Researcher: The target is a BACON domain-containing protein from Alistipes.

Target sequence: MPLAACDDNNPETTDSAVVYTAEGSVNAGDVEKSITLYTTCDWTAAGDEWIMVEPAGGSRGIFAVRLSFGANGTGSPRTGTVTFTAGSCKETYTFTQKAE

Starting nanobody, numbered sequentially: EVQLVESGGGVVQPGRSLRLSCAASGFTISDYSHHWVRQAPGKGLEWIGNIDSGGNTAYNPSLKSLVTISRDDSTNTLYLQMNSLRAEDTAIYYCAREEFSGGPGMFHYWGKGTLVTVSS

Backbone model:
């Protein structure tokens, strides 16, 4: 299921952030994942402490955003969360990194 | 010198299929990730999907069952196959090359687009 666009109950706003990449899982040994983001305004991103997000912000446009997270040596699956903020809009992307 | 040129657009009836091409020149297509993106009249950009250097694909979940991206390295060409076309698929369709250098993943090189109109 794709991540929902920002709230469009307010037709007067033009702020938007959409993550087009499906949620899903990556293997324990995968160290990065790319996702596609579209925004209509300036944006910032923040991920869980174990996830580096590059770029972590930009102007409006379409971007391939790289999530870097290292191999999962914890022994259990772990869920990563990245939040994109564009004006008043927040959009969240999650993924699961499998255990070995 | 780097160029991407889309072709294959036109008017099609609802329910039909269409294959678009993106011819690359000035570089080897298999060295980069490439994306298909569309823009319907009066709308923003909608990502369709990508194909990476290894040939792996990923798709916009809302379009996944309707589209297929492929690449022919011998002709340096990307393809977008679209099936079961609907009026809402009317758009200008672009191919774009992903730039990656350890910084922002920007779509620096774009084609001029090819128009697809789905109309009875």
């Amino acid at each position: 299921m794709p991540l929902a666009a920002c709230d469009d109950n307010n037709p007067e706003t033009t702020d938007s952030a959409v993550v087009y990449t499906a949620e899903g899982s990556v293997n324990a040994g995968d160290v990065e994942k790319s996702i596609t983001l579209y925004t209509t305004c300036d944006w910032t991103a923040a991920g869980d402490e174990w996830i580096m997000v590059e770029p972590a912000g930009g102007s409006r446009g379409i971007f391939a955003v790289r999530l870097s997270f290292g191999a999962n040596g914890t022994g259990s699956p772990r869920t990563g969360t990245v939040t994109f903020t564009a004006g008043s809009c927040k959009e969240t992307y999650t993924f699961t990194q499998k255990a070995e | 010198e780097v160029q991407l040129v889309e072709s294959g657009g036109g008017v099609v009836q609802p329910g039909r299929s269409l294959r678009l091409s993106c011819a690359a020149s000035g570089f080897t297509i298999s060295d980069y990730s490439h994306h298909w993106v569309r823009q319907a009249p009066g709308k923003g950009l909608e990502w369709i999907g990508n194909i990476d250097s290894g040939g792996n694909t990923a798709y916009n979940p809302s379009l996944k069952s309707l589209v297929t991206i492929s690449r022919d390295d011998s002709t340096n060409t990307l393809y977008l196959q679209m099936n079961s076309l609907r009026a809402e698929d009317t758009a200008i369709y672009y191919c774009a090359r992903e730039e990656f250098s350890g910084g922002p993943g920007m779509f620096h090189y774009w084609g001029k687009g090819t128009l697809v109109t789905v109309s009875s």

Modeller: All structures and binding effects here are computed, not measured.

Researcher: The first step gives the binder's CDR3 loop glutamates in place of Phe100, which rests against target Arg66, and Gly102, whose backbone hydrogen-bonds to it. Improvement or regression?

Modeller: A large predicted regression, with no reliable binding pose. Acids might seem to suit arginine, but probably cannot replace the ring's packing and glycine's flexibility.

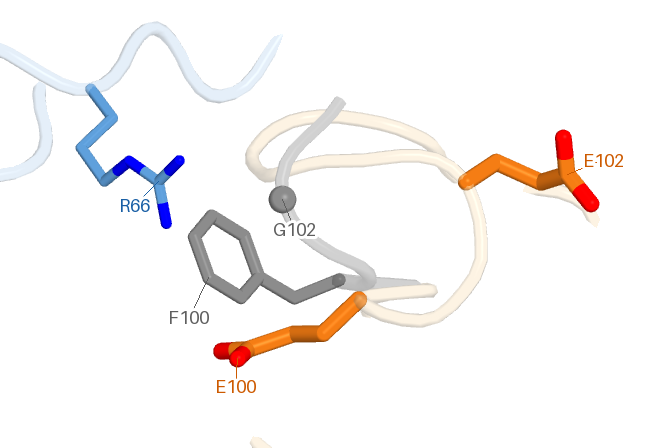
Glutamates (orange) in place of Phe100 and Gly102 (gray), overlaid on the earlier pose beside target Arg66 (blue). Throughout, dashed lines are the polar contacts of just the one model drawn; some don't hold up in repeat predictions, and the text doesn't count them.

Researcher: Binder Tyr59 has no stable contact, and Pro104 touches target Pro55. True or false: histidine in place of Tyr59 and valine in place of Pro104 boost affinity.

Modeller: False; predicted affinity falls sharply, and the docking becomes uncertain. Proline may hold CDR3 in shape, though either substitution could be responsible.

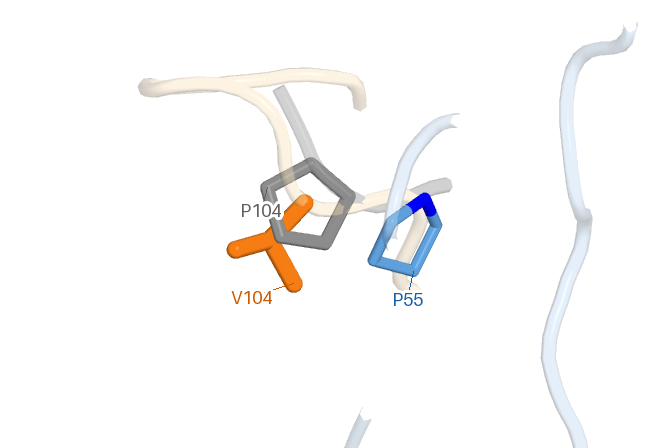
Valine in place of Pro104, near target Pro55.

Researcher: Imagine proline in place of Phe100 and tyrosine in place of Gly102, both contacts of target Arg66. How does affinity compare?

Modeller: It is predicted to be far lower, with no dependable pose. Both substitutions restrict the backbone, which may distort the loop.

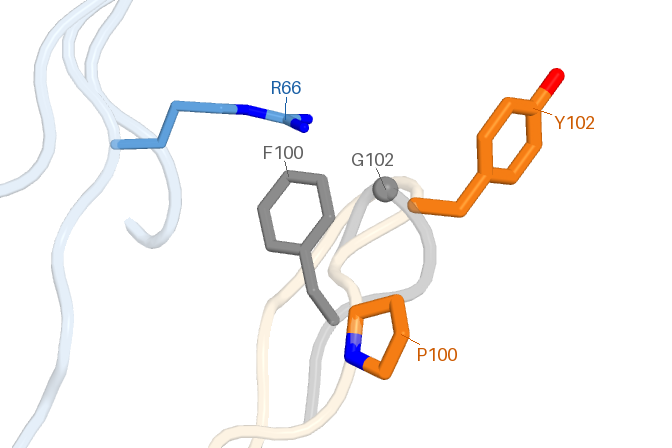
Proline and tyrosine in place of Phe100 and Gly102, overlaid on the earlier pose beside target Arg66.

Researcher: Neither binder Asp31 nor Met106 consistently touches the target. With serine in place of Asp31 and glutamate in place of Met106, is less affinity retained?

Modeller: No, the variant is predicted to hold more and becomes the working design. Ser31 makes no steady contact, but binder Glu106 and Phe107 now pack against target Phe63. That suggests a better-seated loop, although neither substitution is isolated.

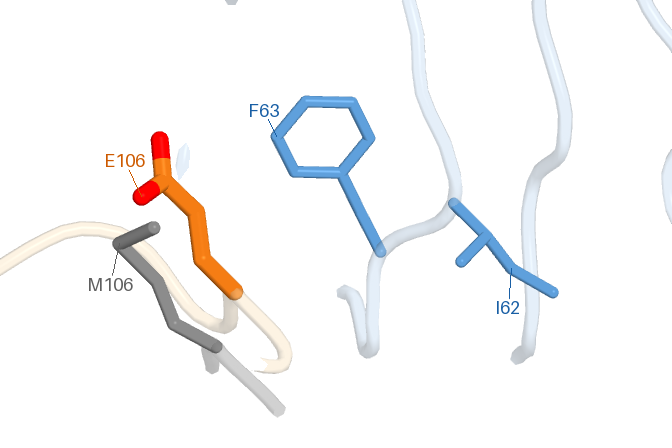
Glutamate in place of Met106, with target Ile62 and Phe63.

Researcher: Binder Gly105 hydrogen-bonds to target Ala64, backbone to backbone, while Phe107 covers target Ile62, Phe63 and Ala64. Is proline in place of Gly105, with leucine in place of Phe107, an improvement or a regression?

Modeller: A severe regression in predicted binding, leaving no trustworthy pose. Proline lacks the amide hydrogen used in strand pairing, and leucine probably covers less of this surface.

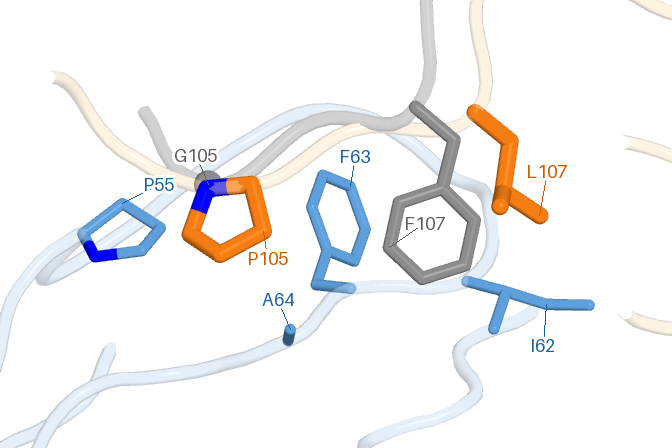
Proline and leucine in place of Gly105 and Phe107, with target Ile62, Phe63 and Ala64.

Researcher: True or false: threonine in place of Ser33 and serine in place of Glu99, neither a stable contact, raise affinity.

Modeller: True, computed affinity rises, and both join the working design. Neither new residue steadily touches the target, but binder Pro104 now meets target Glu54 and Arg66, and Gly102 regains its backbone bond to that arginine. Binder Glu98 eases off target Ala64. The benefit seems indirect, perhaps through loop shape.

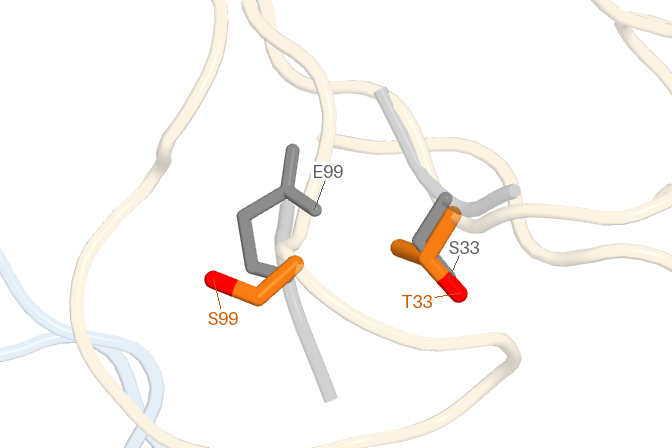
Threonine and serine in place of Ser33 and Glu99, with no target residue close enough to draw.

Researcher: Imagine tryptophan in place of Glu98, which grazes target Ala64, and methionine in place of Gly105, which pairs with that alanine's backbone. How does affinity compare?

Modeller: Much lower in the prediction, with no settled pose. The extra bulk plausibly keeps the loop from the target strand.

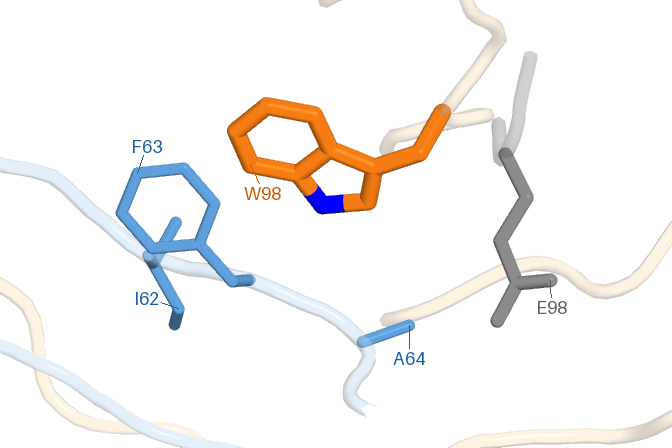
Tryptophan in place of Glu98, overlaid on the earlier pose near target Ile62, Phe63 and Ala64.

Researcher: Binder Ser99 has no regular partner, and Glu106 leans on target Phe63. Do aspartate in place of Ser99 and phenylalanine in place of Glu106 leave less affinity?

Modeller: Yes, far less is predicted, and the placement is unreliable. A rigid ring may fit poorly at 106, or restoring an acid at 99 may unsettle the loop.

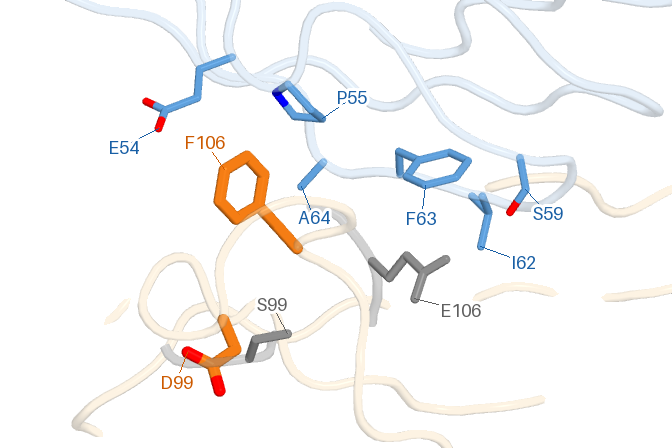
Aspartate and phenylalanine in place of Ser99 and Glu106, with target Glu54, Ser59 and Phe63.

Researcher: Binder Pro104 lies against target Glu54 and Arg66, and Gly105 bonds to target Ala64. Is tryptophan in place of Pro104, with asparagine in place of Gly105, an improvement or a regression?

Modeller: A large modelled regression, without a convincing pose. The compact proline-glycine pair probably makes a bend that larger residues reproduce poorly.

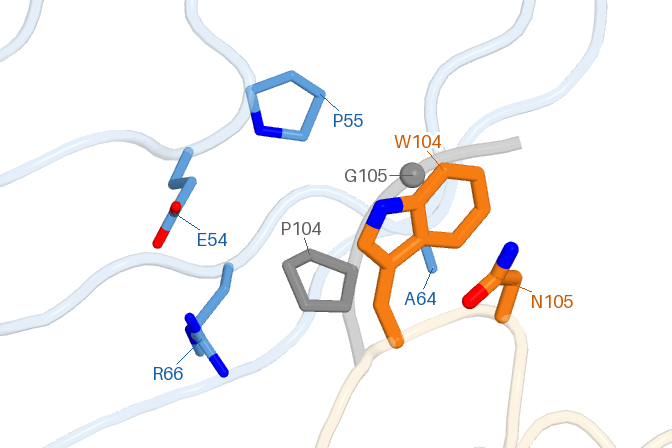
Tryptophan and asparagine in place of Pro104 and Gly105, with target Glu54, Ala64 and Arg66.

Researcher: Binder Glu98 skims target Ala64, and Glu106 contacts target Phe63. True or false: leucine in place of Glu98 and methionine in place of Glu106 strengthen binding.

Modeller: False; expected affinity drops steeply, and no clear pose emerges. The starting design docks with Met106, so suspicion falls partly on Leu98, though the contacts cannot settle it.

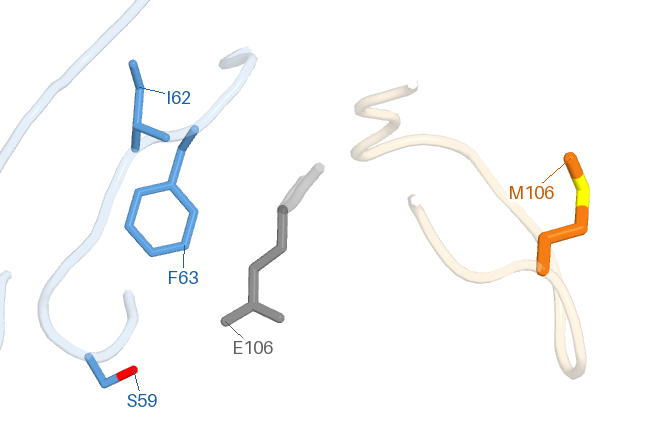
Methionine in place of Glu106, overlaid on the earlier pose near target Ser59, Ile62 and Phe63.

Researcher: Imagine valine in place of Glu106, which touches target Phe63, and isoleucine in place of Phe107, which spans target Ile62 to Ala64. Where does affinity land?

Modeller: Far below the working design's, as modelled. Val106 still touches target Phe63. Ile107 packs against target Ile62 and bonds to its backbone, but misses Phe63 and Ala64, while binder Trp47 loses target Ile62. Short, branched side chains apparently cannot provide the same coverage.

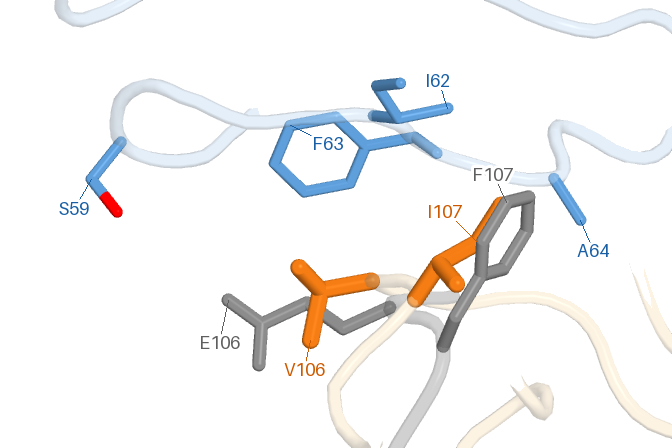
Valine and isoleucine in place of Glu106 and Phe107, with target Ile62, Phe63 and Ala64.

Researcher: Binder His35 brushes target Thr36, and Phe107 covers target Ile62 to Ala64. Do threonine in place of His35 and tryptophan in place of Phe107 leave less affinity?

Modeller: Yes, much less by prediction, with the docking unresolved. Tryptophan may be too large despite being aromatic, or His35 may help support the loop.

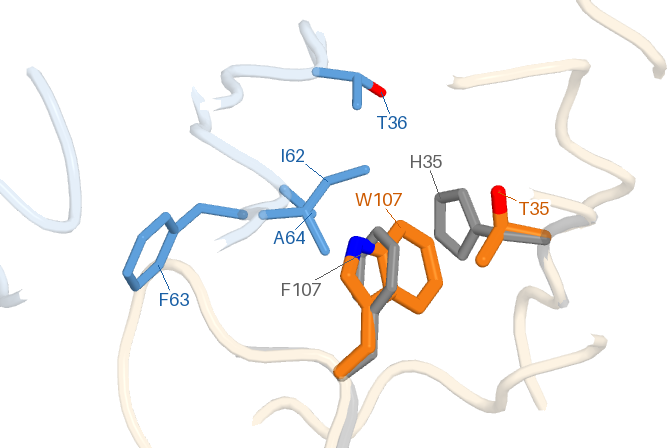
Threonine and tryptophan in place of His35 and Phe107, overlaid on the earlier pose near target Thr36 and Ile62.

Researcher: Take lysine in place of Gly102, whose backbone bonds to target Arg66, and threonine in place of Phe107, the ring over target Ile62 to Ala64. Improvement or regression?

Modeller: A major computed regression, with no credible pose. Threonine probably sacrifices hydrophobic packing, and lysine may repel the arginine.

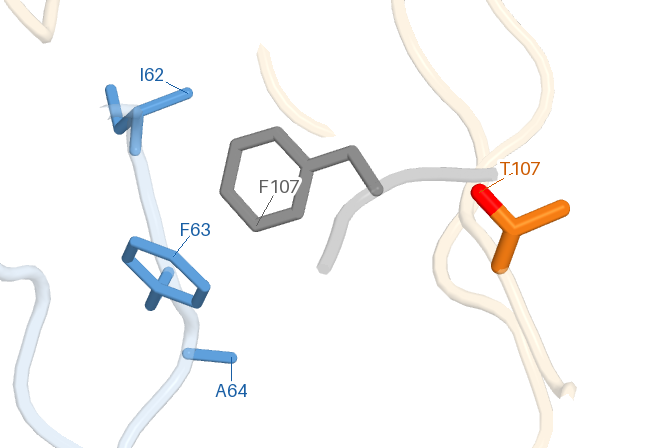
Threonine in place of Phe107, overlaid on the earlier pose near target Ile62, Phe63 and Ala64.

Researcher: Binder Glu106 rests on target Phe63, while His108 has no lasting contact. True or false: glutamine in place of Glu106 and alanine in place of His108 boost affinity.

Modeller: True, predicted affinity goes up, and both enter the working design. Gln106 keeps that packing and adds a hydrogen bond to the backbone of target Arg60; Ala108 has no steady partner. Glutamine's amide can donate a hydrogen bond where glutamate cannot, a plausible explanation, though alanine may contribute.

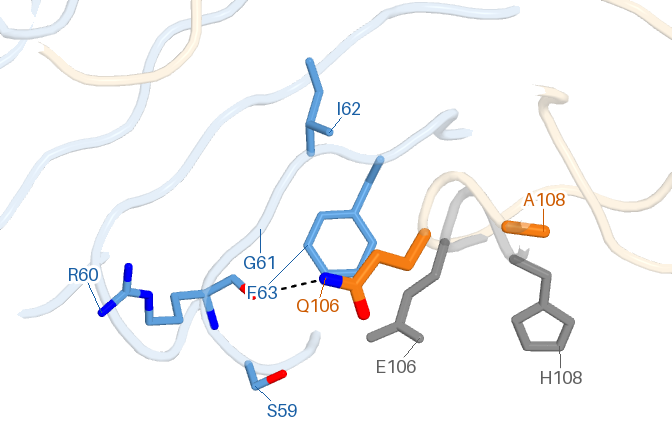
Glutamine and alanine in place of Glu106 and His108, with target Arg60 and Phe63.

Researcher: Imagine serine in place of Pro104, which meets target Glu54 and Arg66, and glycine in place of Gln106, which engages target Arg60 and Phe63. How does affinity compare?

Modeller: It is expected to be far lower, and the pose is uncertain. Both substitutions remove packing surface and probably slacken the loop.

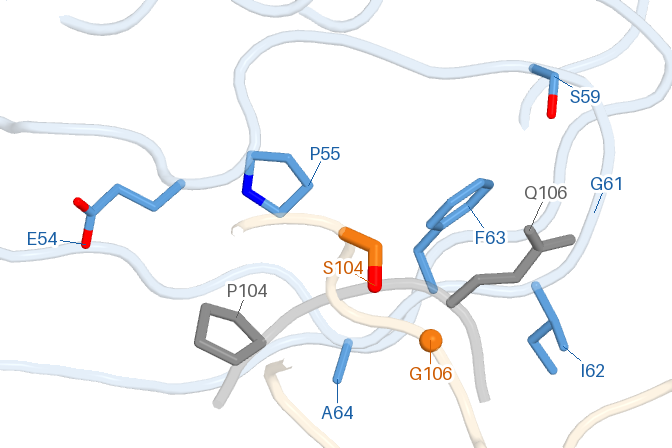
Serine and glycine in place of Pro104 and Gln106, with target Glu54, Pro55 and Phe63.

Researcher: At those same contacts, do glutamate in place of Pro104 and valine in place of Gln106 leave less affinity?

Modeller: Yes, far less is predicted. Glu104 finds no stable partner, perhaps repelled by target Glu54, and Val106 keeps target Phe63 without the hydrogen bond. The pose shifts: binder Glu98 bonds to target Ser34 and Phe100 meets target Arg66, but the framework loses contacts with target Tyr20 and Ala22.

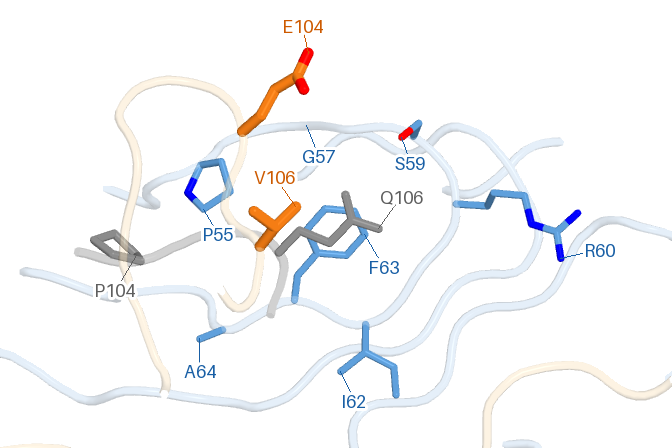
Glutamate and valine in place of Pro104 and Gln106, with target Pro55, Arg60 and Phe63.

Researcher: In the working design, Glu98 again packs against target Ala64, and Gly102 only grazes target Arg66. Is isoleucine in place of Glu98, with arginine in place of Gly102, an improvement or a regression?

Modeller: A large predicted regression, lacking a reliable pose. Branching at 98 or losing glycine's flexibility could deform the loop, and the arginines may repel.

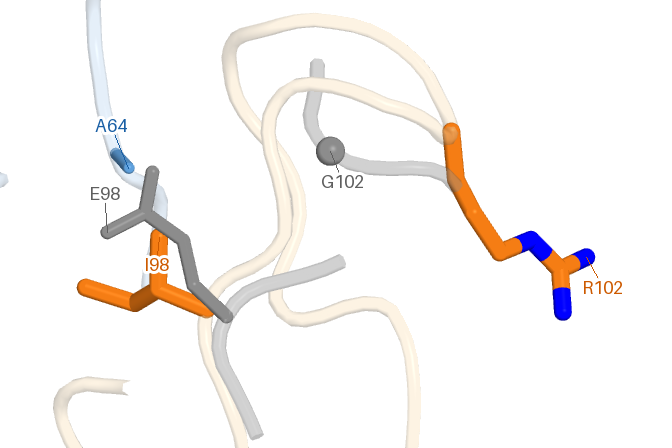
Isoleucine and arginine in place of Glu98 and Gly102, with target Ala64.

Researcher: Binder His35 lightly touches target Thr36, and Gly105 pairs with target Ala64. True or false: tyrosine in place of His35 and glutamate in place of Gly105 increase affinity.

Modeller: False; modelled affinity falls heavily, with no dependable placement. Every replacement tried for Gly105 accompanies a loss, suggesting little room there, although each comes with another substitution.

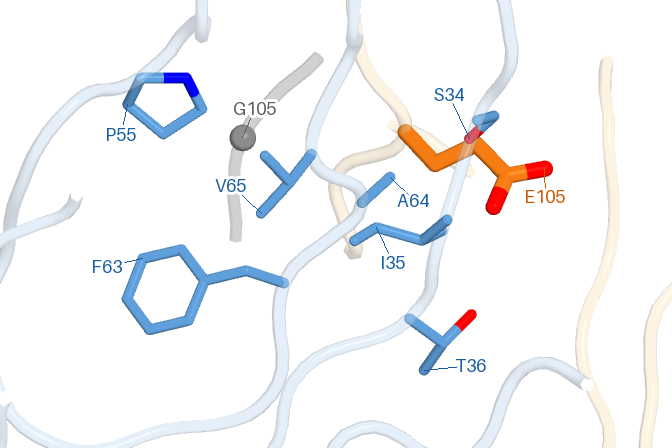
Glutamate in place of Gly105, overlaid on the earlier pose near target Thr36, Phe63 and Ala64.

Researcher: Which design is best overall?

Modeller: The one carrying Ser31, Thr33, Ser99, Gln106 and Ala108, predicted to bind far better than the start: EVQLVESGGGVVQPGRSLRLSCAASGFTISSYTHHWVRQAPGKGLEWIGNIDSGGNTAYNPSLKSLVTISRDDSTNTLYLQMNSLRAEDTAIYYCARESFSGGPGQFAYWGKGTLVTVSS

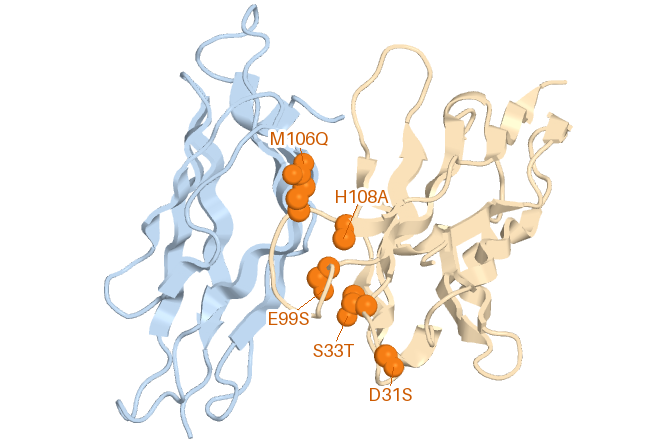
The final complex, with the target pale blue, the binder pale orange and side chains that differ from the start as orange spheres.

Researcher: What does this target want from a binder?

Modeller: The predictions favor hydrophobic cover for target Ile62, supplied by binder Val37, Leu45, Trp47, Phe107 and Trp110. The backbone of binder Leu45 also hydrogen-bonds to target Tyr20 and Tyr38.

In CDR3, they favor proline at 104 against target Glu54 and Arg66, glycine at 105 pairing with target Ala64, glutamine at 106 reaching target Arg60 and Phe63, and phenylalanine at 107 along the strand. Small, neutral residues appear to suit binder positions 31, 33, 99 and 108.

They disfavor replacing binder Gly102, Pro104 or Gly105, resizing Phe107, or putting hydrophobic residues at 98 or 106. Because the substitutions come in pairs, each single-position preference remains an inference.